# Reading a nanobody interface on a bacterial ThiS family protein

The surface this nanobody covers on its target, a bacterial ThiS family protein, is a patch of β-strands bearing aromatic and methionine side chains, bordered by loops that offer polar groups and exposed backbone. All structures and binding outcomes described here come from computation, and none has been measured.

Target sequence: MATVHFTSHLQSFVNSAPVEVAATTVGAALNSALDGKEQLRSYVMDEHGRLRRHIMVFIDGKIIDDRVNLSDSLTDTSEVYVMQALSGG

Starting nanobody: ELQLVESGGGLVQAGGSLTVSCAASGFTFSKSVMGWSRQAPGKERELVAAIGIGGNTAYADTVKGRFTISRDNAKNTLYLQMNSLKPEDTAMYYCAKLVFSGGIVTIYWGQGTQVTVSG

Here is the predicted structure of the unmutated complex.
């Protein structure tokens, strides 16, 4: 199963722990990982299911190719990182 | 030792162009996710462009179509070409290395290079 990780800023939301998912695309993985987490979903996704502009998604250190349809493929060992474009130190 | 050294900043007229560069050392550049962040006075630092290990890119909506991130893995150098510059692009621009480990993202920053857009 692939794993979806939320960054430390997103971890301030309740239920932001890493989620193992049986999805084969990044879009399906995000929908599964955000299921039942409506505050976090609203911060990550808009009402049309598109990533919000402040959100970046990486698969095994590679930026996703398809921000619109979220069609990038996953394997059973994929590590998906969801991060906010951040104010840093 | 990891070092990120930005250069190429300066004063430019609105509508103009500028390229900033980042010389990287102390890590395997070609296997790293790199990016450019900026911080305007009184604002939070924001990631405006990123480039992945495979060379694919992402941009903040505010700069998409005007900014181009690129990398030269042979020279360990990251670039940001900025076109159609606006006064709102005035900021300190930081080279960033993103490290994905242990369920977190750690970001290493350079010292920054100032870009000032007048007019």
């Amino acid at each position: 199963m692939a794993t979806v990780h939320f960054t430390s800023h997103l971890q301030s939301f309740v239920n932001s722990a890493p989620v193992e998912v049986a999805a084969t695309t990044v879009g399906a993985a995000l929908n599964s990982a955000l299921d039942g987490k409506e505050q976090l979903r609203s911060y990550v996704m808009d009402e049309h299911g598109r990533l919000r502009r402040h959100i970046m998604v990486f698969i095994d250190g590679k930026i996703i190719d398809d921000r619109v349809n979220l069609s990038d493929s996953l394997t059973d060992t994929s590590e998906v990182y969801v991060m906010q474009a951040l104010s840093g130190g | 030792e990891l070092q990120l050294v930005e250069s190429g900043g300066g004063l430019v007229q609105a509508g103009g162009s500028l390229t900033v560069s980042c010389a990287a050392s102390g890590f395997t550049f070609s296997k790293s996710v790199m990016g450019w962040s900026r911080q305007a006075p009184g604002k939070e630092r924001e990631l405006v462009a990123a480039i992945g290990i495979g060379g694919n890119t992402a941009y903040a909506d505010t700069v998409k179509g005007r900014f181009t991130i690129s990398r030269d893995n042979a020279k360990n150098t990251l670039y940001l070409q900025m076109n159609s510059l606006k006064p709102e692009d005035t900021a300190m621009y930081y080279c960033a290395k993103l490290v994905f480990s242990g369920g977190i993202v750690t970001i290493y920053w350079g010292q920054g290079t100032q870009v000032t857009v007048s007019g």

Residues are numbered sequentially along each chain, without an antibody numbering scheme. In the starting model, the binder's CDR3 loop lies against target T7, F58, Y81 and M83. CDR1 meets target F58 and G61, CDR2 meets target I63 and D65, and the framework reaches target M56, A85 and S87.

Every mutation is in the binder. Each mutant is built from and compared with the template, meaning the best design so far.

## Mutant 1

What happens when G52→F + V105→L enlarges residues in both CDR2 and CDR3?

Prediction: Computed binding goes down. In the template, G52 grazes target G61 and I63, while V105 rests on target T7 and M83. The mutant cannot be placed reliably. Crowding is plausible, but this pair cannot show which mutation is responsible.

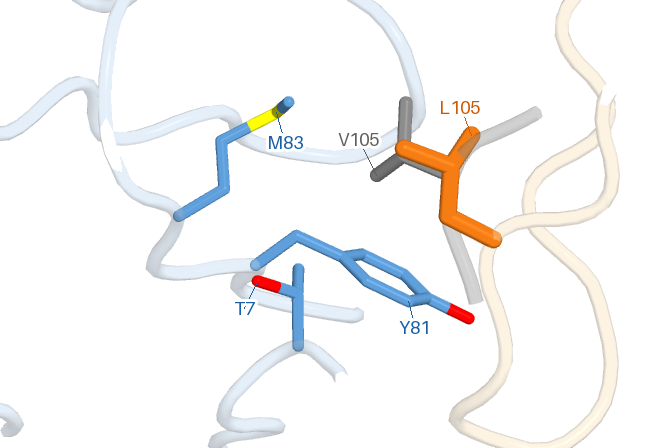
V105→L near target T7, Y81 and M83, with the old side chain gray, the new one orange and target residues blue. Dashes in these pictures mark polar contacts in a single prediction; the text follows the consensus of the predictions, so the two can differ.

## Mutant 2

How does L98→H, a more polar residue in CDR3, affect the complex?

Prediction: It is predicted to destabilize the complex. Binder L98 lies against target M83, and the histidine version has no dependable pose. The greasy methionine probably suits a hydrocarbon neighbor better than a polar ring.

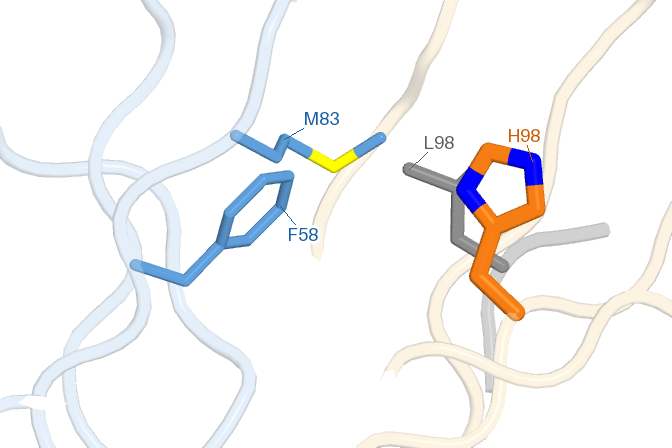
L98→H beside target F58 and M83.

## Mutant 3

What comes of pairing G52→L + I107→Y?

Prediction: The pair is expected to hurt. Binder G52 only brushes target G61 and I63, as I107 does target M83, and the new contacts are uncertain. Both mutants that enlarge position 52 lose ground, suggesting limited room, although neither tests it alone.

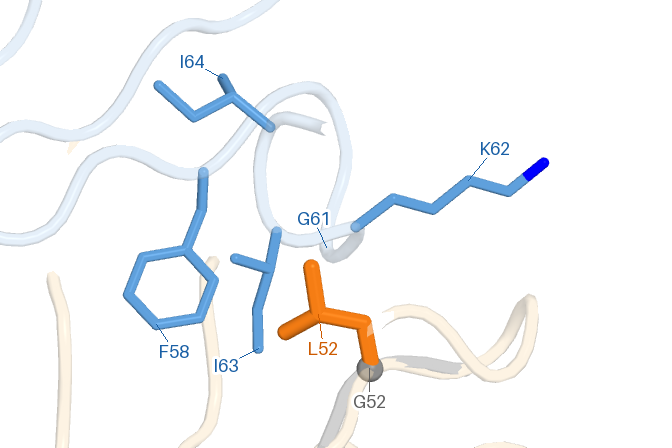
G52→L, laid onto the template's pose, near target F58, G61, K62, I63 and I64.

## Mutant 4

Does removing a CDR3 hydroxyl with S101→A matter?

Prediction: Computed binding hardly moves, so the template stays. Either residue just skims target Y81. Elsewhere, binder D61 gains a salt bridge to target R53 and binder V105 meets target Y81, while binder L47 leaves target A85. These shifts bring no clear net benefit.

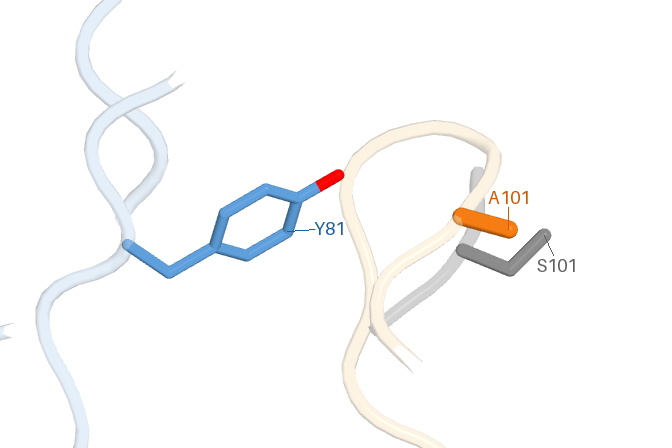
S101→A next to target Y81.

## Mutant 5

What does F100→A do in the middle of CDR3?

Prediction: The mutation is predicted to diminish binding. Binder F100 sits against the rings of target F58 and Y81, whereas the alanine mutant finds no convincing placement. A lone methyl group is probably too short to cover this aromatic surface.

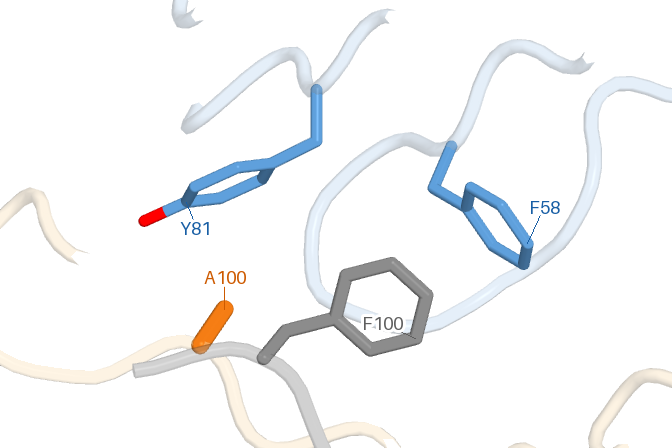
F100→A with target F58 and Y81.

## Mutant 6

How does the CDR1 mutation V33→Q fare?

Prediction: Its predicted effect is negative. Binder V33 nestles against target F58 and G61, and the model gives no trustworthy arrangement for glutamine. A longer, polar side chain may fit poorly where compact valine meets a ring and bare backbone.

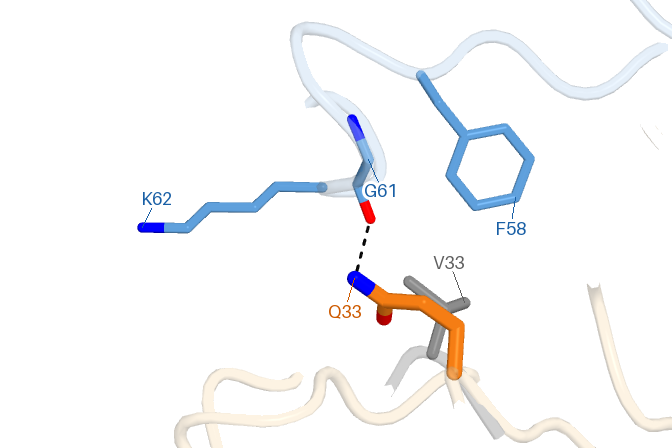
V33→Q near target F58, G61 and K62.

## Mutant 7

What follows when G55→N gives a CDR2 glycine a side chain?

Prediction: Computed binding goes up, and N55 joins the template. Neither residue keeps steady contact with the target, and binder R45 loses its backbone hydrogen bond to target S87. The contacts do not explain the gain, though an effect on loop shape is possible.

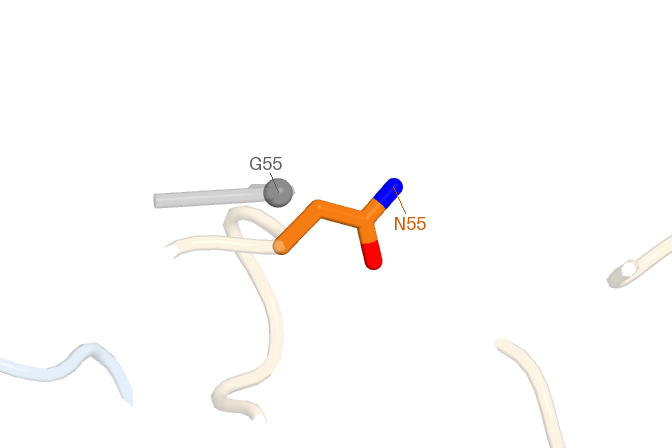
G55→N, with no target residue close enough to draw.

## Mutant 8

How does a branched hydrocarbon serve in place of a ring, as in F100→V?

Prediction: It is expected to hurt badly. In this template, F100 touches target F58, Y81 and M83, while valine leaves the binding mode unresolved. Valine is hydrophobic but short, so, like alanine, it may lack the necessary reach.

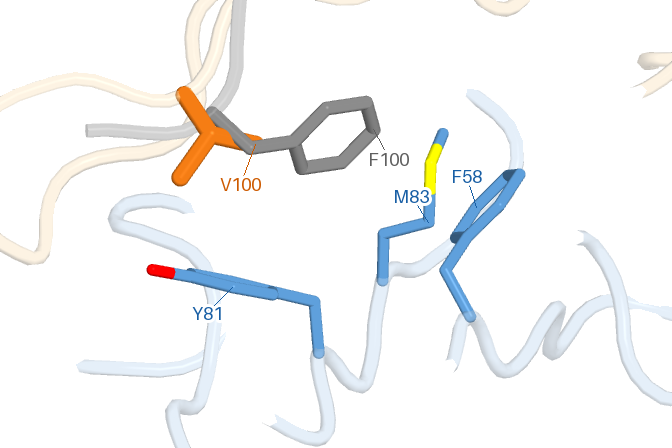
F100→V among target F58, Y81 and M83.

## Mutant 9

What does V105→L do on its own?

Prediction: Binding is predicted to diminish. Binder V105 contacts both target T7 and M83, but leucine keeps only M83. Valine branches closer to the backbone, which may let it fit between the two.

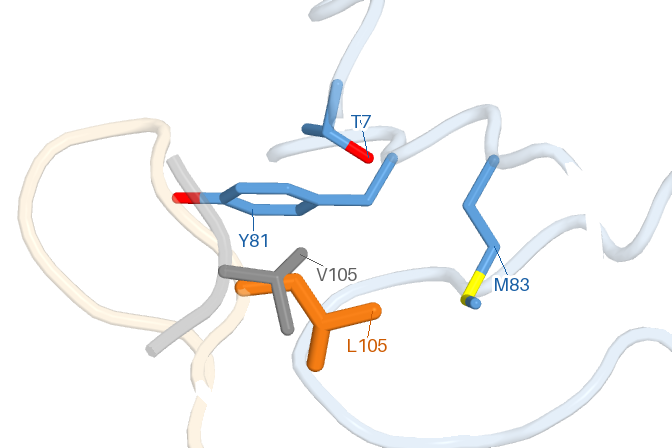
V105→L alongside target T7, Y81 and M83.

## Mutant 10

What is the effect of adding a hydroxyl and a positive charge through A58→S + G103→K?

Prediction: Computed binding drops sharply. Binder A58 rests on target I63, and the backbone of binder G103 hydrogen-bonds to target Y81. No reliable pose emerges for the mutant. Serine may suit its hydrophobic neighbor poorly, or lysine may distort CDR3, but the effects cannot be separated.

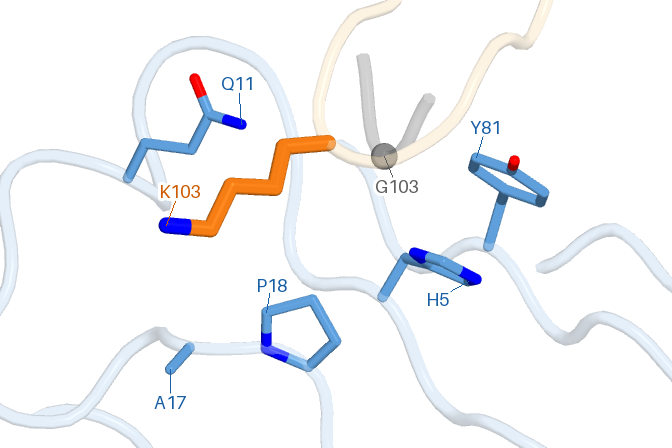
G103→K near target H5, Q11, A17, P18 and Y81.

## Mutant 11

How does CDR2 respond to A58→V?

Prediction: This mutation is predicted to destabilize the complex. Valine keeps alanine's contact with target I63 and adds target M56, but the backbone hydrogen bond between binder I53 and target G61 disappears. The branched side chain may nudge the loop out of alignment.

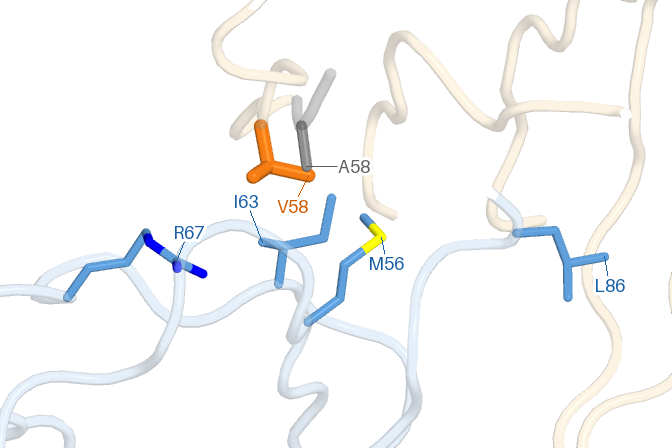
A58→V with target M56, I63, R67 and L86.

## Mutant 12

What happens when I53→N swaps a hydrocarbon for an amide?

Prediction: The predicted effect is strongly negative. Binder I53 both leans on target G61 and bonds to it backbone to backbone, while the mutant's placement is uncertain. Asparagine has the same backbone groups, so isoleucine's side chain probably contributes through packing or by shaping the loop.

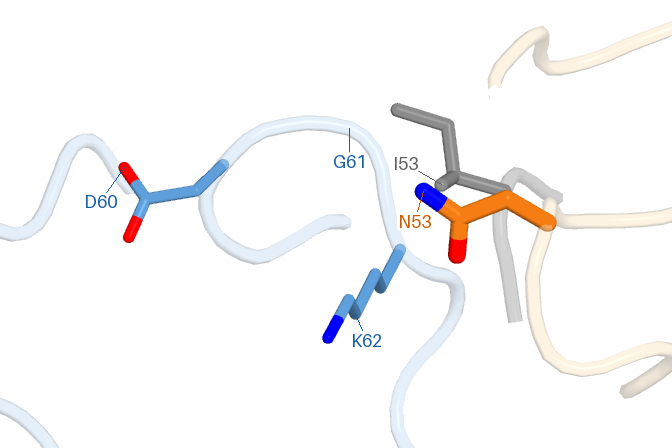
I53→N beside target D60, G61 and K62.

## Mutant 13

What does a large aromatic ring do in A58→W?

Prediction: It is predicted to boost binding, and W58 is carried forward. Alanine reaches only target I63, whereas tryptophan spans target M56, I63 and A85. Its broad, flat ring seems to cover more hydrophobic surface without costing the backbone bond lost with valine.

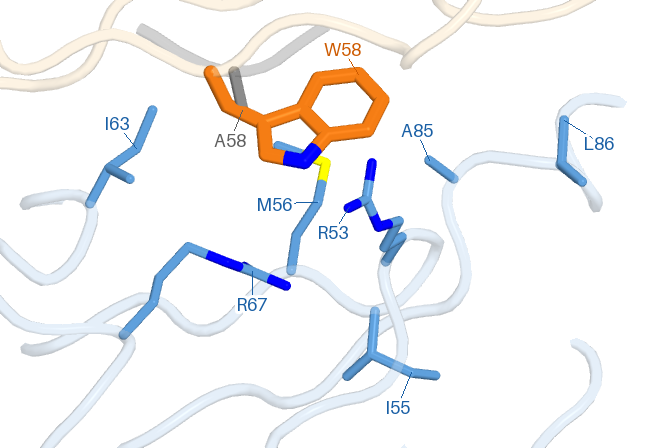
A58→W amid target R53, M56, I63, A85 and their neighbors.

## Mutant 14

Does adding a methyl group to CDR3 with G102→A make a difference?

Prediction: The expected effect is neutral, and the template keeps G102. Both residues make only glancing contact with target Y81, so the methyl probably finds little to grip or obstruct.

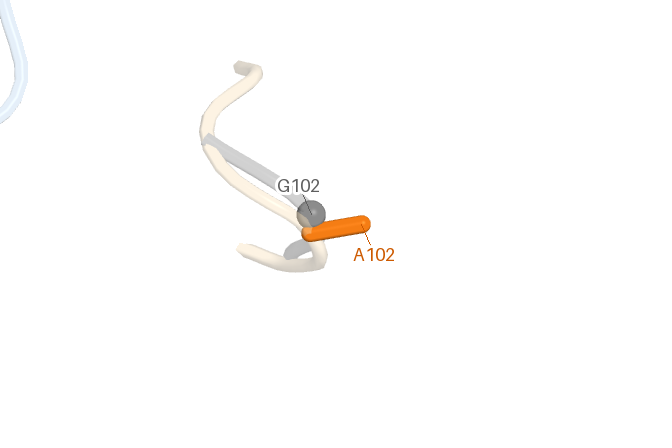
G102→A, with no target residue near enough to show.

## Mutant 15

How does a flexible hydrophobic chain compare with the ring in W58→M?

Prediction: Computed binding falls steeply. Of tryptophan's partners, target M56, I63 and A85, methionine retains only M56. Binder I53 also loses its backbone bond to target G61, as it does with A58→V. Shape appears to matter here beyond hydrophobicity.

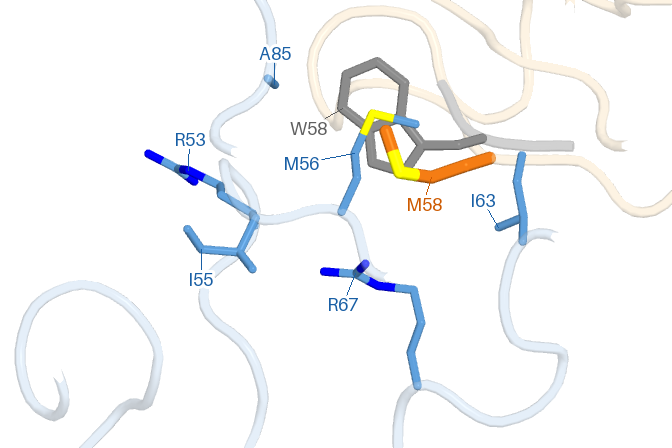
W58→M near target R53, M56, I63 and A85.

## Mutant 16

What results from F100→L + I104→D, which removes a ring and adds a negative charge in CDR3?

Prediction: The pair is predicted to stabilize the complex, and both mutations enter the template. Binder L100 keeps target F58 and Y81 but gives up M83. Where I104 merely grazes target T7, Q11 and Y81, D104 settles against target T7 and S8, hydrogen-bonding to the serine's side chain and backbone.

Binder N56 also gains contact with target K62, and binder W58 bonds to the backbone of target R53. A carboxylate suits a loop rich in hydrogen-bond donors, which may explain the gain, but neither mutation is tested alone.

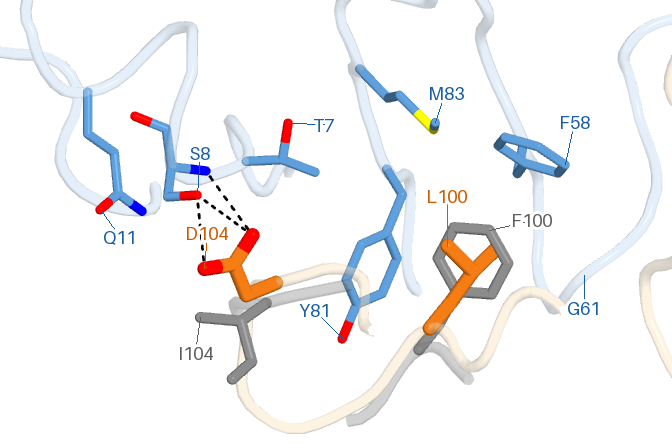
F100→L + I104→D with target T7, S8, Q11, F58, Y81 and M83.

## Mutant 17

How does S101→A behave in this altered CDR3?

Prediction: Computed binding stays about level, and S101 remains. Serine lightly brushes target Y81, while alanine's backbone forms a hydrogen bond to it. An extra bond in a model need not yield an overall gain.

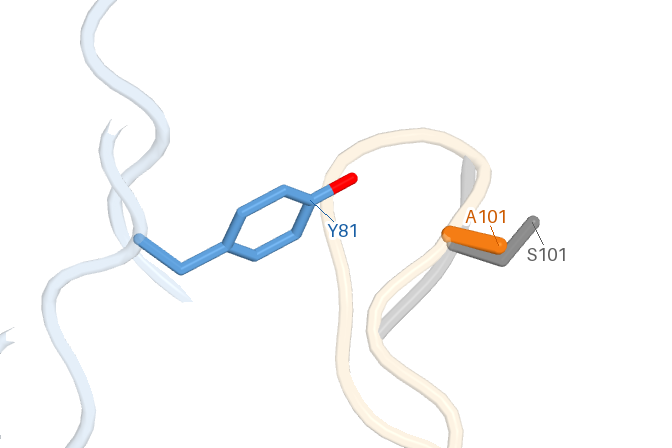
S101→A beside target Y81.

## Mutant 18

What happens when W58→A restores the starting residue in this template?

Prediction: The reversal is expected to hurt. Here tryptophan covers target M56 and A85 and bonds to the backbone of target R53, while alanine touches only target I63. This supports a direct contribution from the ring.

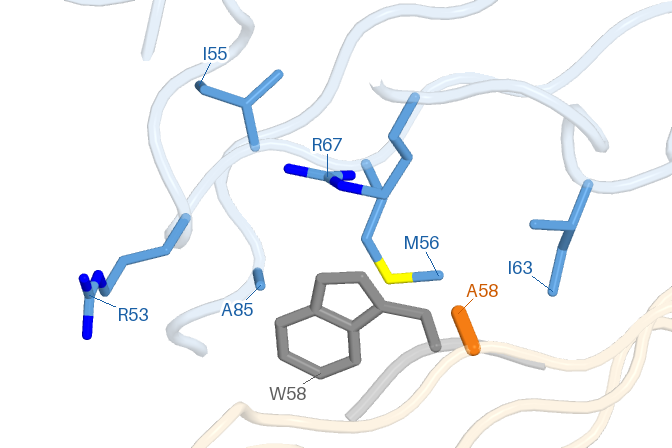
W58→A among target R53, M56, I63 and A85.

## Mutant 19

What does shortening a polar CDR2 side chain with N56→S change?

Prediction: Expected binding is essentially unchanged, so the template retains N56. Serine preserves the packing against target I63 and the bond to its backbone, but loses target K62 and D65. Binder I53 picks up target K62, while binder W58 loses its bond to target R53. The preserved interactions may be the ones that count most.

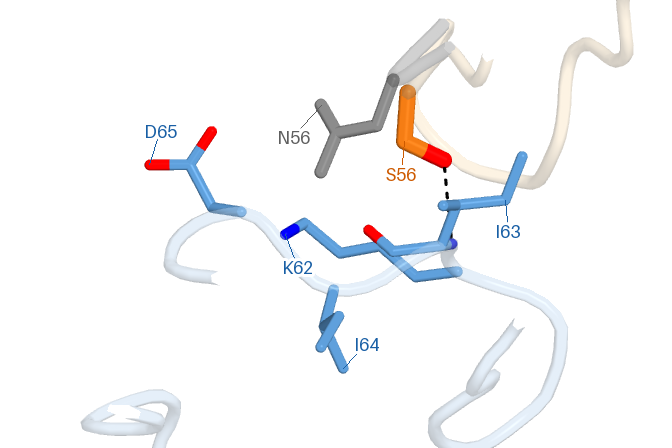
N56→S near target K62, I63, I64 and D65.

## The resulting design

The best design overall is mutant 16, which carries G55→N + A58→W + F100→L + I104→D. Its predicted binding is far better than the starting nanobody's, and its interface is modelled with confidence.

Final sequence: ELQLVESGGGLVQAGGSLTVSCAASGFTFSKSVMGWSRQAPGKERELVAAIGIGNNTWYADTVKGRFTISRDNAKNTLYLQMNSLKPEDTAMYYCAKLVLSGGDVTIYWGQGTQVTVSG

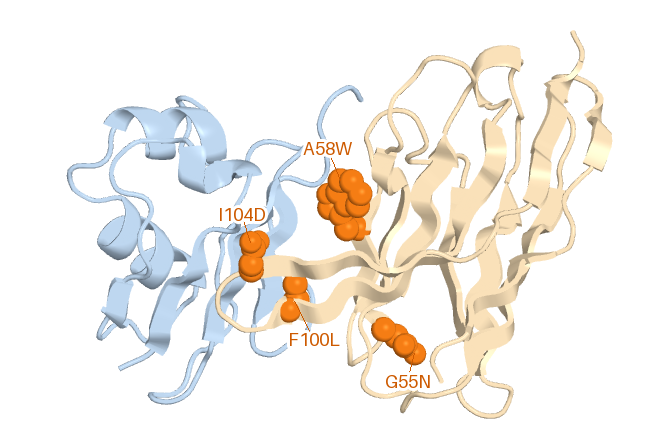
The whole final complex, with the target pale blue, the binder pale orange and the side chains that differ from the start as orange spheres.

## What this target wants from a binder

Over the target's strands, the predictions favor hydrophobic side chains of particular shapes. Binder position 58 does best with tryptophan, covering target M56 and A85. Position 100 appears to need the reach of phenylalanine or leucine to meet target F58 and Y81. Binder V33 suits target F58, while binder L98 and V105 suit target M83.

Along the target's loops, the favored design uses hydrogen bonds: binder I53 to the backbone of target G61, asparagine or serine at binder 56 to the backbone of target I63, and binder D104, tested only alongside L100, to target S8. Asparagine is also favored at binder 55, without steady contact.

In the binder, the predictions argue against the polar replacements tried at 33, 53 and 98, short side chains at 100, leucine at 105, and alanine, valine or methionine at 58. Enlarging G52 or G103 also looks risky, though that evidence comes only from paired mutations.